# A nanobody against a Shewanella nickel superoxide dismutase

The target, nickel superoxide dismutase from Shewanella: MLAKILSQIDRRAPFATVAAHCDIPCKIYDPITAQLAVLTMIRMVDLLEELPAFESMSSNQQAQFIRLIAEKEQHGHKVKDEIRVIWGDYIKQPQLDSYPELHELVHSIMLLASKAKQHIDRTITIELLEKVNRFAEIFWLSKGIAVYVATSPYPPTEKLVYPKLES

The starting nanobody: QVQLQESGGGLVQAGGSLRLSCAASGTIISDIEMGWYRQAPGKQREWVAGISVIDYKFYADFVKGRFTISRDNAKNTVFLQMNSLKPEDTAVYYCNRRGDDEEGDPSPWGKGTQVTVSS

Predicted starting complex, target first:
Amino acid sequence: MLAKILSQIDRRAPFATVAAHCDIPCKIYDPITAQLAVLTMIRMVDLLEELPAFESMSSNQQAQFIRLIAEKEQHGHKVKDEIRVIWGDYIKQPQLDSYPELHELVHSIMLLASKAKQHIDRTITIELLEKVNRFAEIFWLSKGIAVYVATSPYPPTEKLVYPKLES
Amino acid sequence: QVQLQESGGGLVQAGGSLRLSCAASGTIISDIEMGWYRQAPGKQREWVAGISVIDYKFYADFVKGRFTISRDNAKNTVFLQMNSLKPEDTAVYYCNRRGDDEEGDPSPWGKGTQVTVSS
């Protein structure tokens, strides 16, 4: 009975079977993974926009185009998965009491991540970064940790929310 | 002490625009999440818009697309640009920080600024 239920859940969300989460609550949550995934999507868009029209591409450029699309798609899934884990496992009633807009924010991230996967559009992907940065801000503030914004030191050189951790 | 002074309200026809200002003293608005609220006669104060420490801007559904929150950290001032105003936007508008964890000290409210939208 339990195995049949788990099997049906697995068939409805097959990408979730790639890495089962810990049998023990891991309690390790950090929005940086989702933030980096969005940066990777922006980088893929930038590289895609450097290529000529598909019909004018060499075979090597066509292969690169396909790889860039696949990487962008994979990282769009990763954004959704990482945000869903924190939202589902870390966010409890105290966080929701302080930030009642959290569920709407997460839902908008899910929709916008799907849209960003489907389009080669830097504006959409930047909007996704803004929402994921807001989620990171809420995450750190909910832990009593102040934040700041800084330009990440790698392409695509966009701004991320960082925690002010004591050294 | 924290003091909040709202201004920029007035009478405007439906479809018109107003820009509200909130000058703060006794606190540094760049360090806190600030918001705009409004209260119509006989109703409870309701949240309108917010701006986070990282300048993420968010809005209540009933004003989305029409209002824009912003701030000038050098002037310690928060703004609300109100476009496409409707008669139902008629209210006294207030600024304040989003919830606080001050021990025993509630966030103060200013006098507000009246916005009246005629049809």
């Amino acid at each position: 009975m339990l195995a049949k239920i788990l099997s049906q859940i697995d068939r409805r969300a097959p990408f979730a079977t790639v890495a089962a989460h810990c049998d023990i609550p891991c309690k390790i949550y950090d929005p940086i993974t989702a933030q980096l995934a969005v940066l990777t999507m922006i980088r893929m868009v930038d590289l895609l926009e450097e290529l000529p029209a598909f019909e004018s591409m060499s075979s090597n450029q066509q292969a690169q185009f396909i790889r860039l699309i696949a990487e962008k798609e994979q990282h769009g899934h990763k954004v959704k998965d990482e945000i869903r884990v924190i939202w589902g496992d870390y966010i409890k009633q105290p966080q929701l009491d302080s930030y009642p807009e959290l569920h709407e924010l997460v839902h908008s991230i899910m929709l916008l991540a799907s849209k960003a996967k489907q389009h080669i559009d830097r504006t959409i992907t930047i909007e996704l970064l803004e929402k994921v940065n807001r989620f990171a801000e809420i995450f750190w503030l909910s832990k009593g940790i102040a934040v700041y914004v800084a330009t990440s030191p790698y392409p695509p050189t966009e701004k991320l929310v960082y925690p002010k951790l004591e050294s | 002490q924290v003091q909040l002074q709202e201004s920029g309200g007035g009478l405007v026809q439906a479809g018109g625009s107003l820009r509200l200002s909130c000058a703060a003293s006794g606190t540094i608005i760049s360090d806190i999440e600030m918001g705009w609220y409004r209260q119509a006669p006989g109703k409870q104060r309701e949240w309108v818009a917010g701006i986070s420490v990282i300048d993420y801007k968010f809005y209540a559904d009933f004003v989305k697309g029409r209002f824009t929150i912003s701030r000038d950290n050098a002037k310690n001032t928060v703004f609300l640009q109100m476009n496409s105003l409707k008669p139902e936007d008629t209210a006294v508008y207030y600024c304040n920080r989003r919830g606080d964890d001050e021990e025993g000290d509630p966030s103060p409210w200013g006098k507000g600024t009246q916005v009246t939208v005629s049809s």

The site spanned the target's helical residues Glu101, Arg134 and Glu137, a loop carrying Tyr99 and Pro100, and a strand patch around Val149 and Val161. Numbering is sequential along each chain, without an antibody scheme.

All structures and binding outcomes here were computed, and none was measured. Each variant was compared with the parent sequence, the best design up to that point.

## Around target Glu101 and Arg134

Swapping in glutamine in place of Glu33 (CDR1) and tyrosine in place of Arg98 (CDR3) gave a stronger predicted binder. Each old residue had formed a salt bridge but also sat near a like charge, Glu33 by target Glu101 and Arg98 by target Arg134. Gln33 hydrogen-bonded to target Tyr99 and Arg134 and touched Leu141, while Tyr98 packed against target Tyr99 and Glu101 and hydrogen-bonded to the latter. Neutral polar groups probably suited this mixed-charge surface, though neither replacement could be credited alone. Both were carried forward.

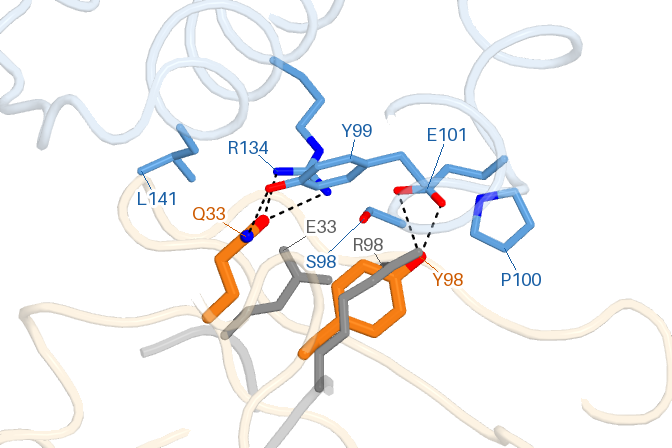
Glutamine in place of Glu33 and tyrosine in place of Arg98 near target Tyr99, Glu101 and Arg134, with old side chains gray, new ones orange and target residues blue. Only one of the repeated predictions is pictured each time, with dashes for its possible hydrogen bonds; a bond that most other predictions lack is treated as absent in the text.

When methionine in place of Ile54 and leucine in place of Phe58 were introduced into CDR2, predicted binding weakened sharply. Ile54 had rested against target Asn133, Glu137, Val149 and Val161, and Phe58 against Glu101 and Arg134. The variant could not be placed reliably, leaving the responsible replacement unknown.

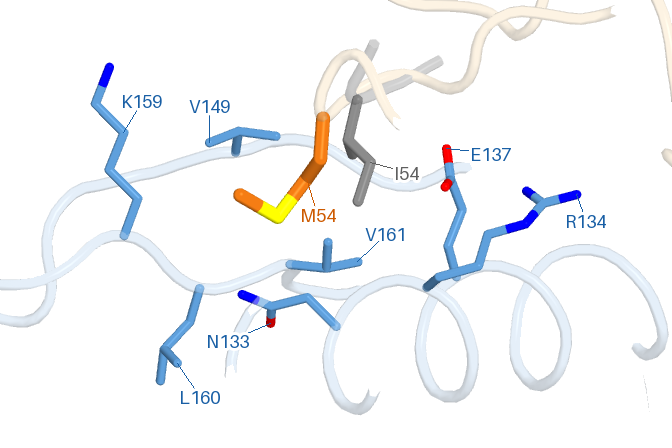
Methionine in place of Ile54, near target Asn133, Glu137, Val149 and Val161.

Modelling ranked phenylalanine in place of Tyr98 far below the parent sequence. No dependable pose emerged. Only a hydroxyl had been removed, suggesting that its hydrogen bond to target Glu101 mattered greatly.

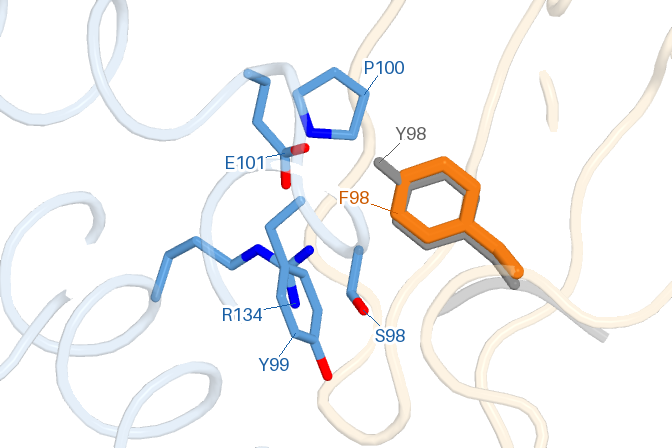
Phenylalanine in place of Tyr98, near target Tyr99, Glu101 and Arg134.

Serine in place of Phe58 left the nanobody a much stronger predicted binder. The ring had lain against target Glu101 and Arg134, whereas serine kept touching Glu101 and hydrogen-bonded to it. The binder's framework Trp47 now reached target Pro100 and Glu101, and Tyr98 traded packing against target Tyr99 for a hydrogen bond to Arg134. A small hydroxyl side chain plausibly suited the carboxylate and let neighbours settle closer. This variant became the parent sequence.

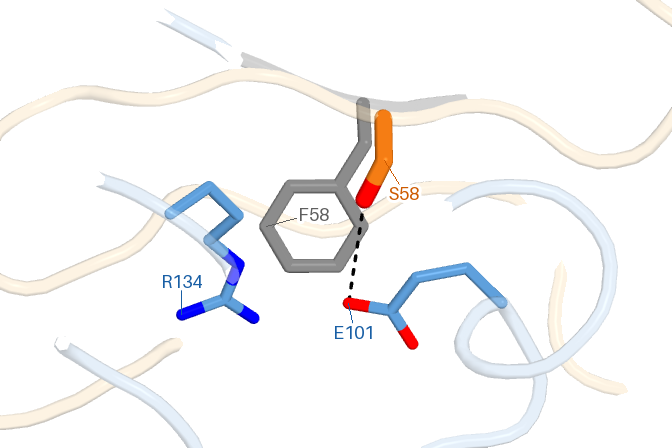
Serine in place of Phe58, beside target Glu101 and Arg134.

## CDR3 beside target Tyr99 and Ser142

With serine in place of Asp100, binding was expected to stay about the same. Aspartate had contacted target Tyr99 and Ser142, hydrogen-bonding to the latter's backbone, while serine only grazed target Ser98. Those contacts apparently contributed little, and the parent sequence was kept.

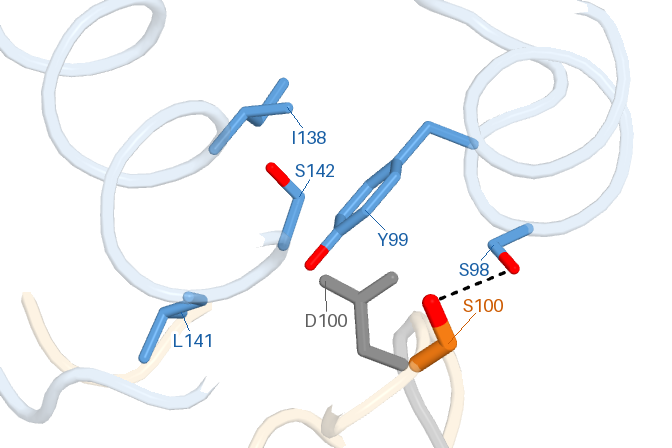
Serine in place of Asp100, near target Ser98, Tyr99 and Ser142.

Valine in place of Asp100 with proline in place of Glu103 came out level with the parent sequence in the prediction. Valine likewise gave up aspartate's contacts and merely brushed target Ser98, and binder position 103 had no lasting contact before or after. Neither replacement was retained.

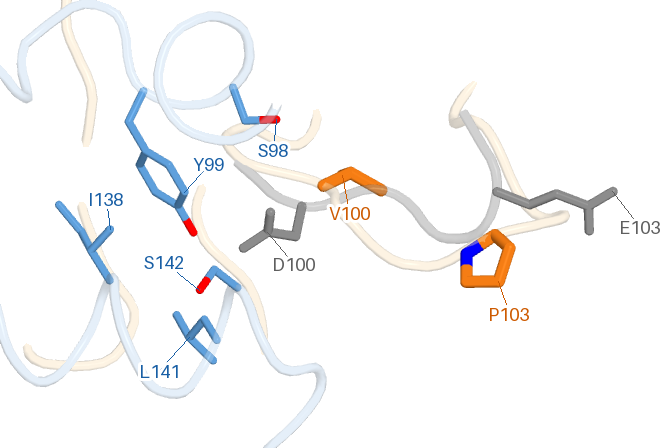
Valine in place of Asp100 and proline in place of Glu103, with target Ser98, Tyr99 and Ser142.

## The strand patch and the Glu101 region

Swapping in leucine in place of Ile54 gave a weaker predicted binder. Leucine preserved the backbone hydrogen bond to target Glu137 and the packing against Glu137, Val149 and Val161, but exchanged Asn133 for Val147. The binder's Ser52 also lost touch with target Arg134. Since these side chains are isomers, isoleucine's branching near the backbone probably fitted better.

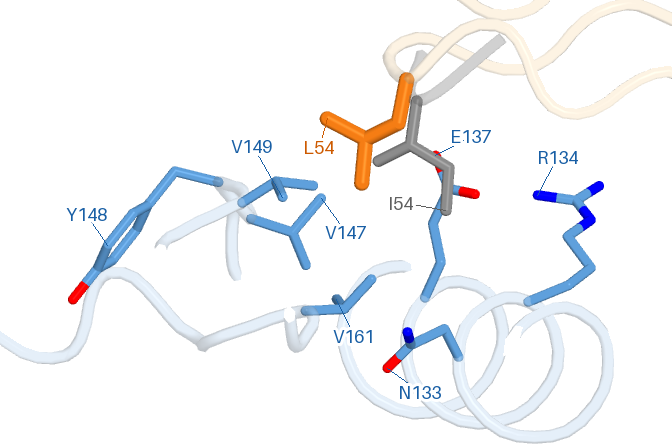
Leucine in place of Ile54, among target Asn133, Glu137, Val147, Val149 and Val161.

When aspartate was introduced in place of Tyr98, predicted binding fell steeply. Tyrosine had hydrogen-bonded to target Glu101 and Arg134, and the variant had no trustworthy pose. A short acid would probably lack that reach and repel Glu101.

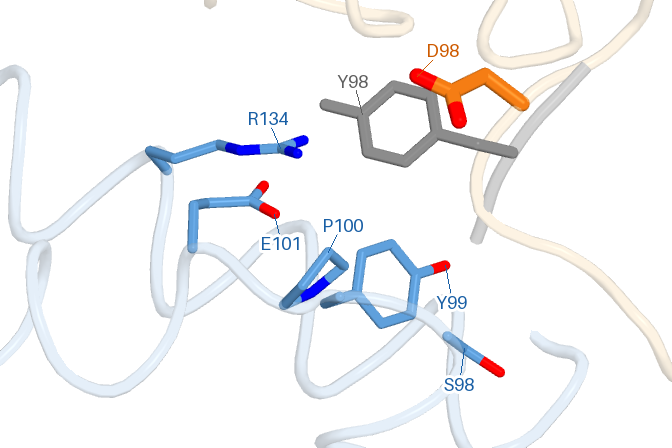
Aspartate in place of Tyr98, near target Glu101 and Arg134.

The calculation put tryptophan in place of Tyr98 with glutamate in place of Asp100 far below the parent sequence. Tryptophan leaned on target Arg134 without tyrosine's hydrogen bonds, and glutamate left target Tyr99 and Ser142, scarcely reaching Ser98. The binder's Trp47 also lost target Pro100 and Glu101. Tryptophan was the likelier cause, given the earlier tolerance at binder position 100, but it was not tested alone.

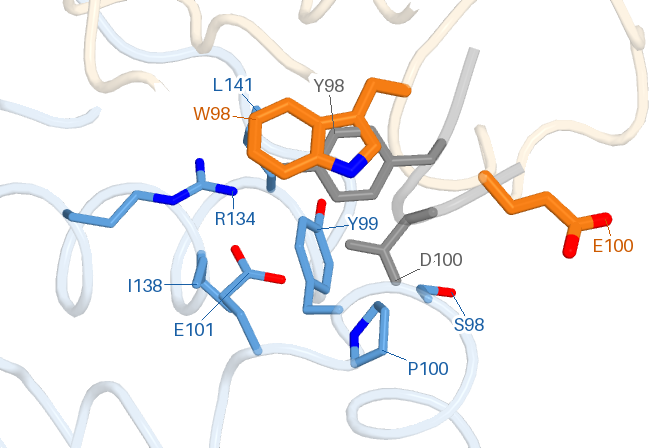
Tryptophan in place of Tyr98 and glutamate in place of Asp100, near target Tyr99, Glu101 and Arg134.

## CDR2 along the helix from Glu130 to Leu141

Glutamate in place of Tyr56 made a far weaker predicted binder. The ring had lain against target Arg134, and the variant could not be positioned with confidence. An opposite charge apparently did not substitute for that broad contact, and nearby target Glu130 may have repelled it.

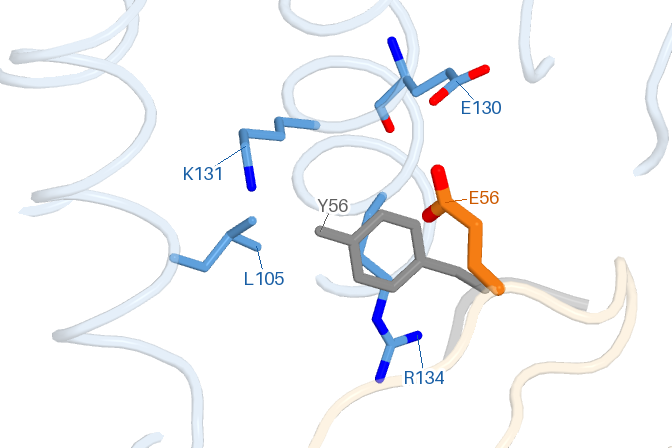
Glutamate in place of Tyr56, laid onto the earlier design's pose near target Glu130, Lys131 and Arg134.

With leucine in place of Val53, binding was predicted to improve. The backbone hydrogen bond to target Glu137 remained, and the longer side chain reached Leu141, probably burying more nonpolar surface. The binder's Tyr56 gained packing against target Lys131, while Tyr98 regained target Tyr99 and lost its hydrogen bond to Arg134. Leu53 joined the parent sequence.

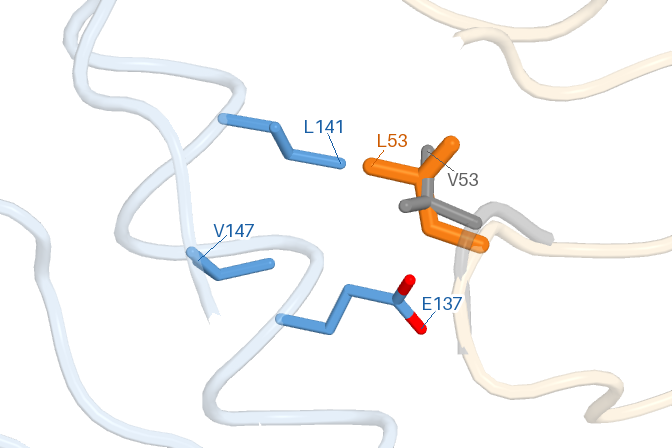
Leucine in place of Val53, near target Glu137, Leu141 and Val147.

Modelling placed methionine in place of Tyr56 far below the parent sequence. Tyrosine had packed against target Lys131 and Arg134 and hydrogen-bonded to Lys131. Methionine touched Glu130 and Arg134 but lost Lys131, suggesting that a flexible nonpolar chain could not stand in for the ring and hydroxyl.

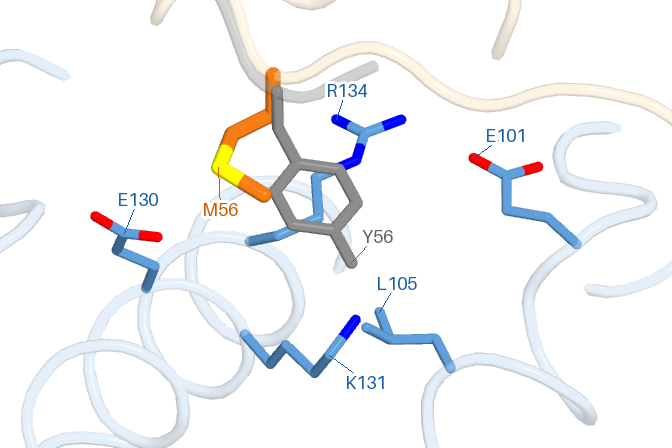
Methionine in place of Tyr56, near target Glu130, Lys131 and Arg134.

Swapping in glutamine in place of Tyr56 also gave a much weaker predicted binder. No reliable pose was found. Glutamine can hydrogen-bond, so the common loss at this position was probably the aromatic face, which suits the cationic side chains of target Lys131 and Arg134.

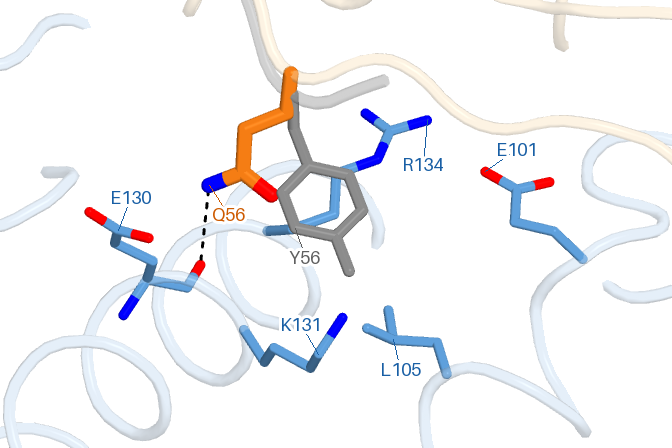
Glutamine in place of Tyr56, near target Glu130, Lys131 and Arg134.

## Around target Leu141 and the Tyr99 loop

When asparagine in place of Leu53 and phenylalanine in place of Asp100 were introduced, predicted binding dropped sharply. Leucine had touched target Leu141, and aspartate had hydrogen-bonded to target Tyr99 and the Ser142 backbone. Lost nonpolar packing or added bulk might have been responsible, but the variant had no dependable pose and neither replacement was isolated.

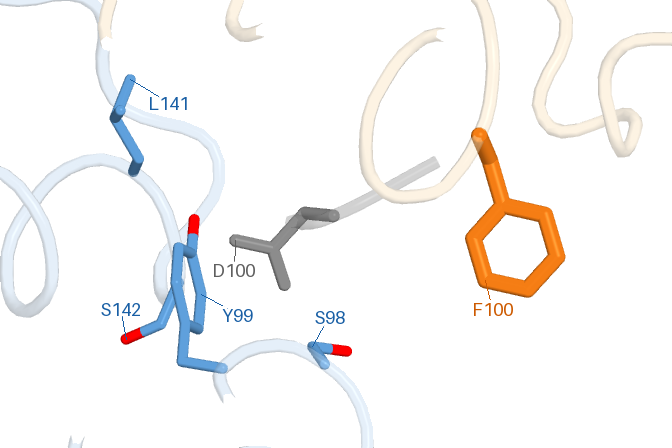
Phenylalanine in place of Asp100, laid onto the earlier design's pose near target Tyr99, Leu141 and Ser142.

Isoleucine in place of Gly99 with histidine in place of Asp100 ranked below the parent sequence in the prediction. Glycine had skimmed target Ser98 and Tyr99, whereas isoleucine made no persistent contact. Histidine rested against target Tyr99 and Leu141 without aspartate's hydrogen bonds, and the binder's Tyr98 lost target Pro100. Losing glycine's flexibility may have shifted CDR3, though either replacement could have contributed.

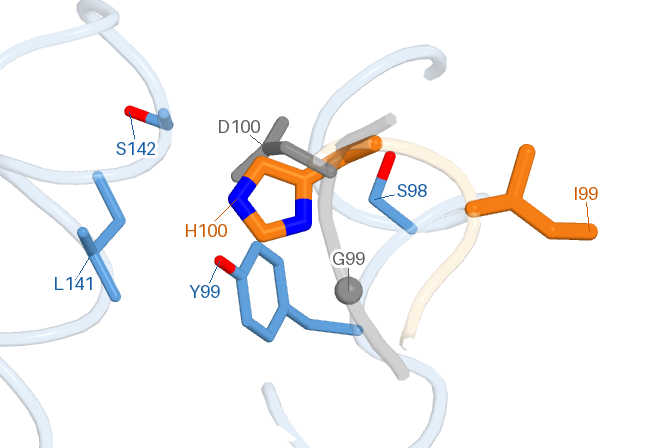
Isoleucine in place of Gly99 and histidine in place of Asp100, near target Ser98, Tyr99, Leu141 and Ser142.

Isoleucine in place of Tyr98 left a far weaker predicted binder. It still touched target Tyr99 but lost Pro100 and Glu101, including the hydrogen bond. The binder's Asp100 also lost its hydrogen bonds to target Tyr99 and Ser142. Isoleucine probably lacked the length and polar tip needed to hold the loop against Glu101.

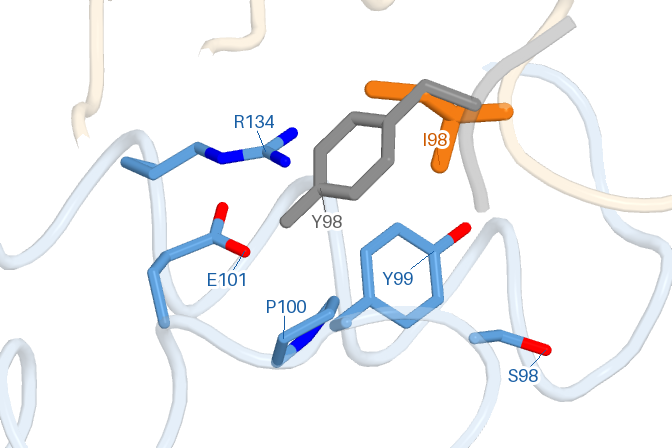
Isoleucine in place of Tyr98, near target Tyr99, Pro100 and Glu101.

## What this target wants from a binder

The best design combined Gln33, Leu53, Ser58 and Tyr98. It was predicted to bind far more strongly than the starting nanobody, with a confidently modelled interface.

Its sequence: QVQLQESGGGLVQAGGSLRLSCAASGTIISDIQMGWYRQAPGKQREWVAGISLIDYKSYADFVKGRFTISRDNAKNTVFLQMNSLKPEDTAVYYCNRYGDDEEGDPSPWGKGTQVTVSS

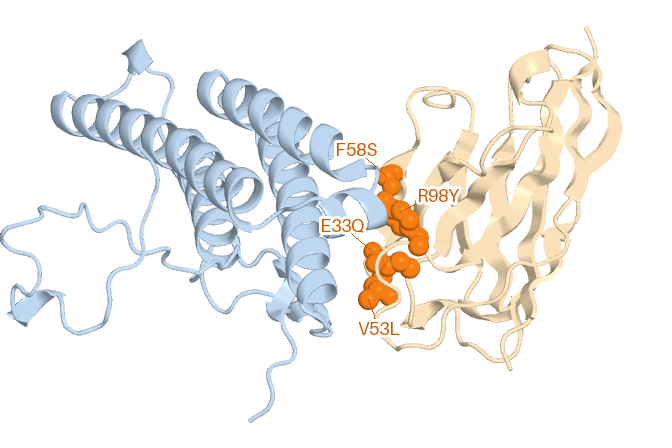
The whole final complex, with the target pale blue, the binder pale orange and side chains that differ from the start as orange spheres.

The predictions favored neutral hydrogen-bond donors facing target Glu101: a small serine at binder position 58 and tyrosine at 98. Glutamine at 33 accompanied that tyrosine, though its separate contribution was untested. In CDR2, they favored tyrosine at 56 against target Lys131 and Arg134, isoleucine at 54 against Val149 and Val161, and leucine at 53 against Leu141, with the backbone of both aliphatic residues hydrogen-bonding to Glu137.

Binder position 100 tolerated serine, or valine alongside Pro103, but variants with larger residues there, always paired with another replacement, fared worse. Above all, the predictions argued against removing the hydroxyl-bearing ring at 98 or the aromatic ring at 56, and less strongly against changing the branching at 54.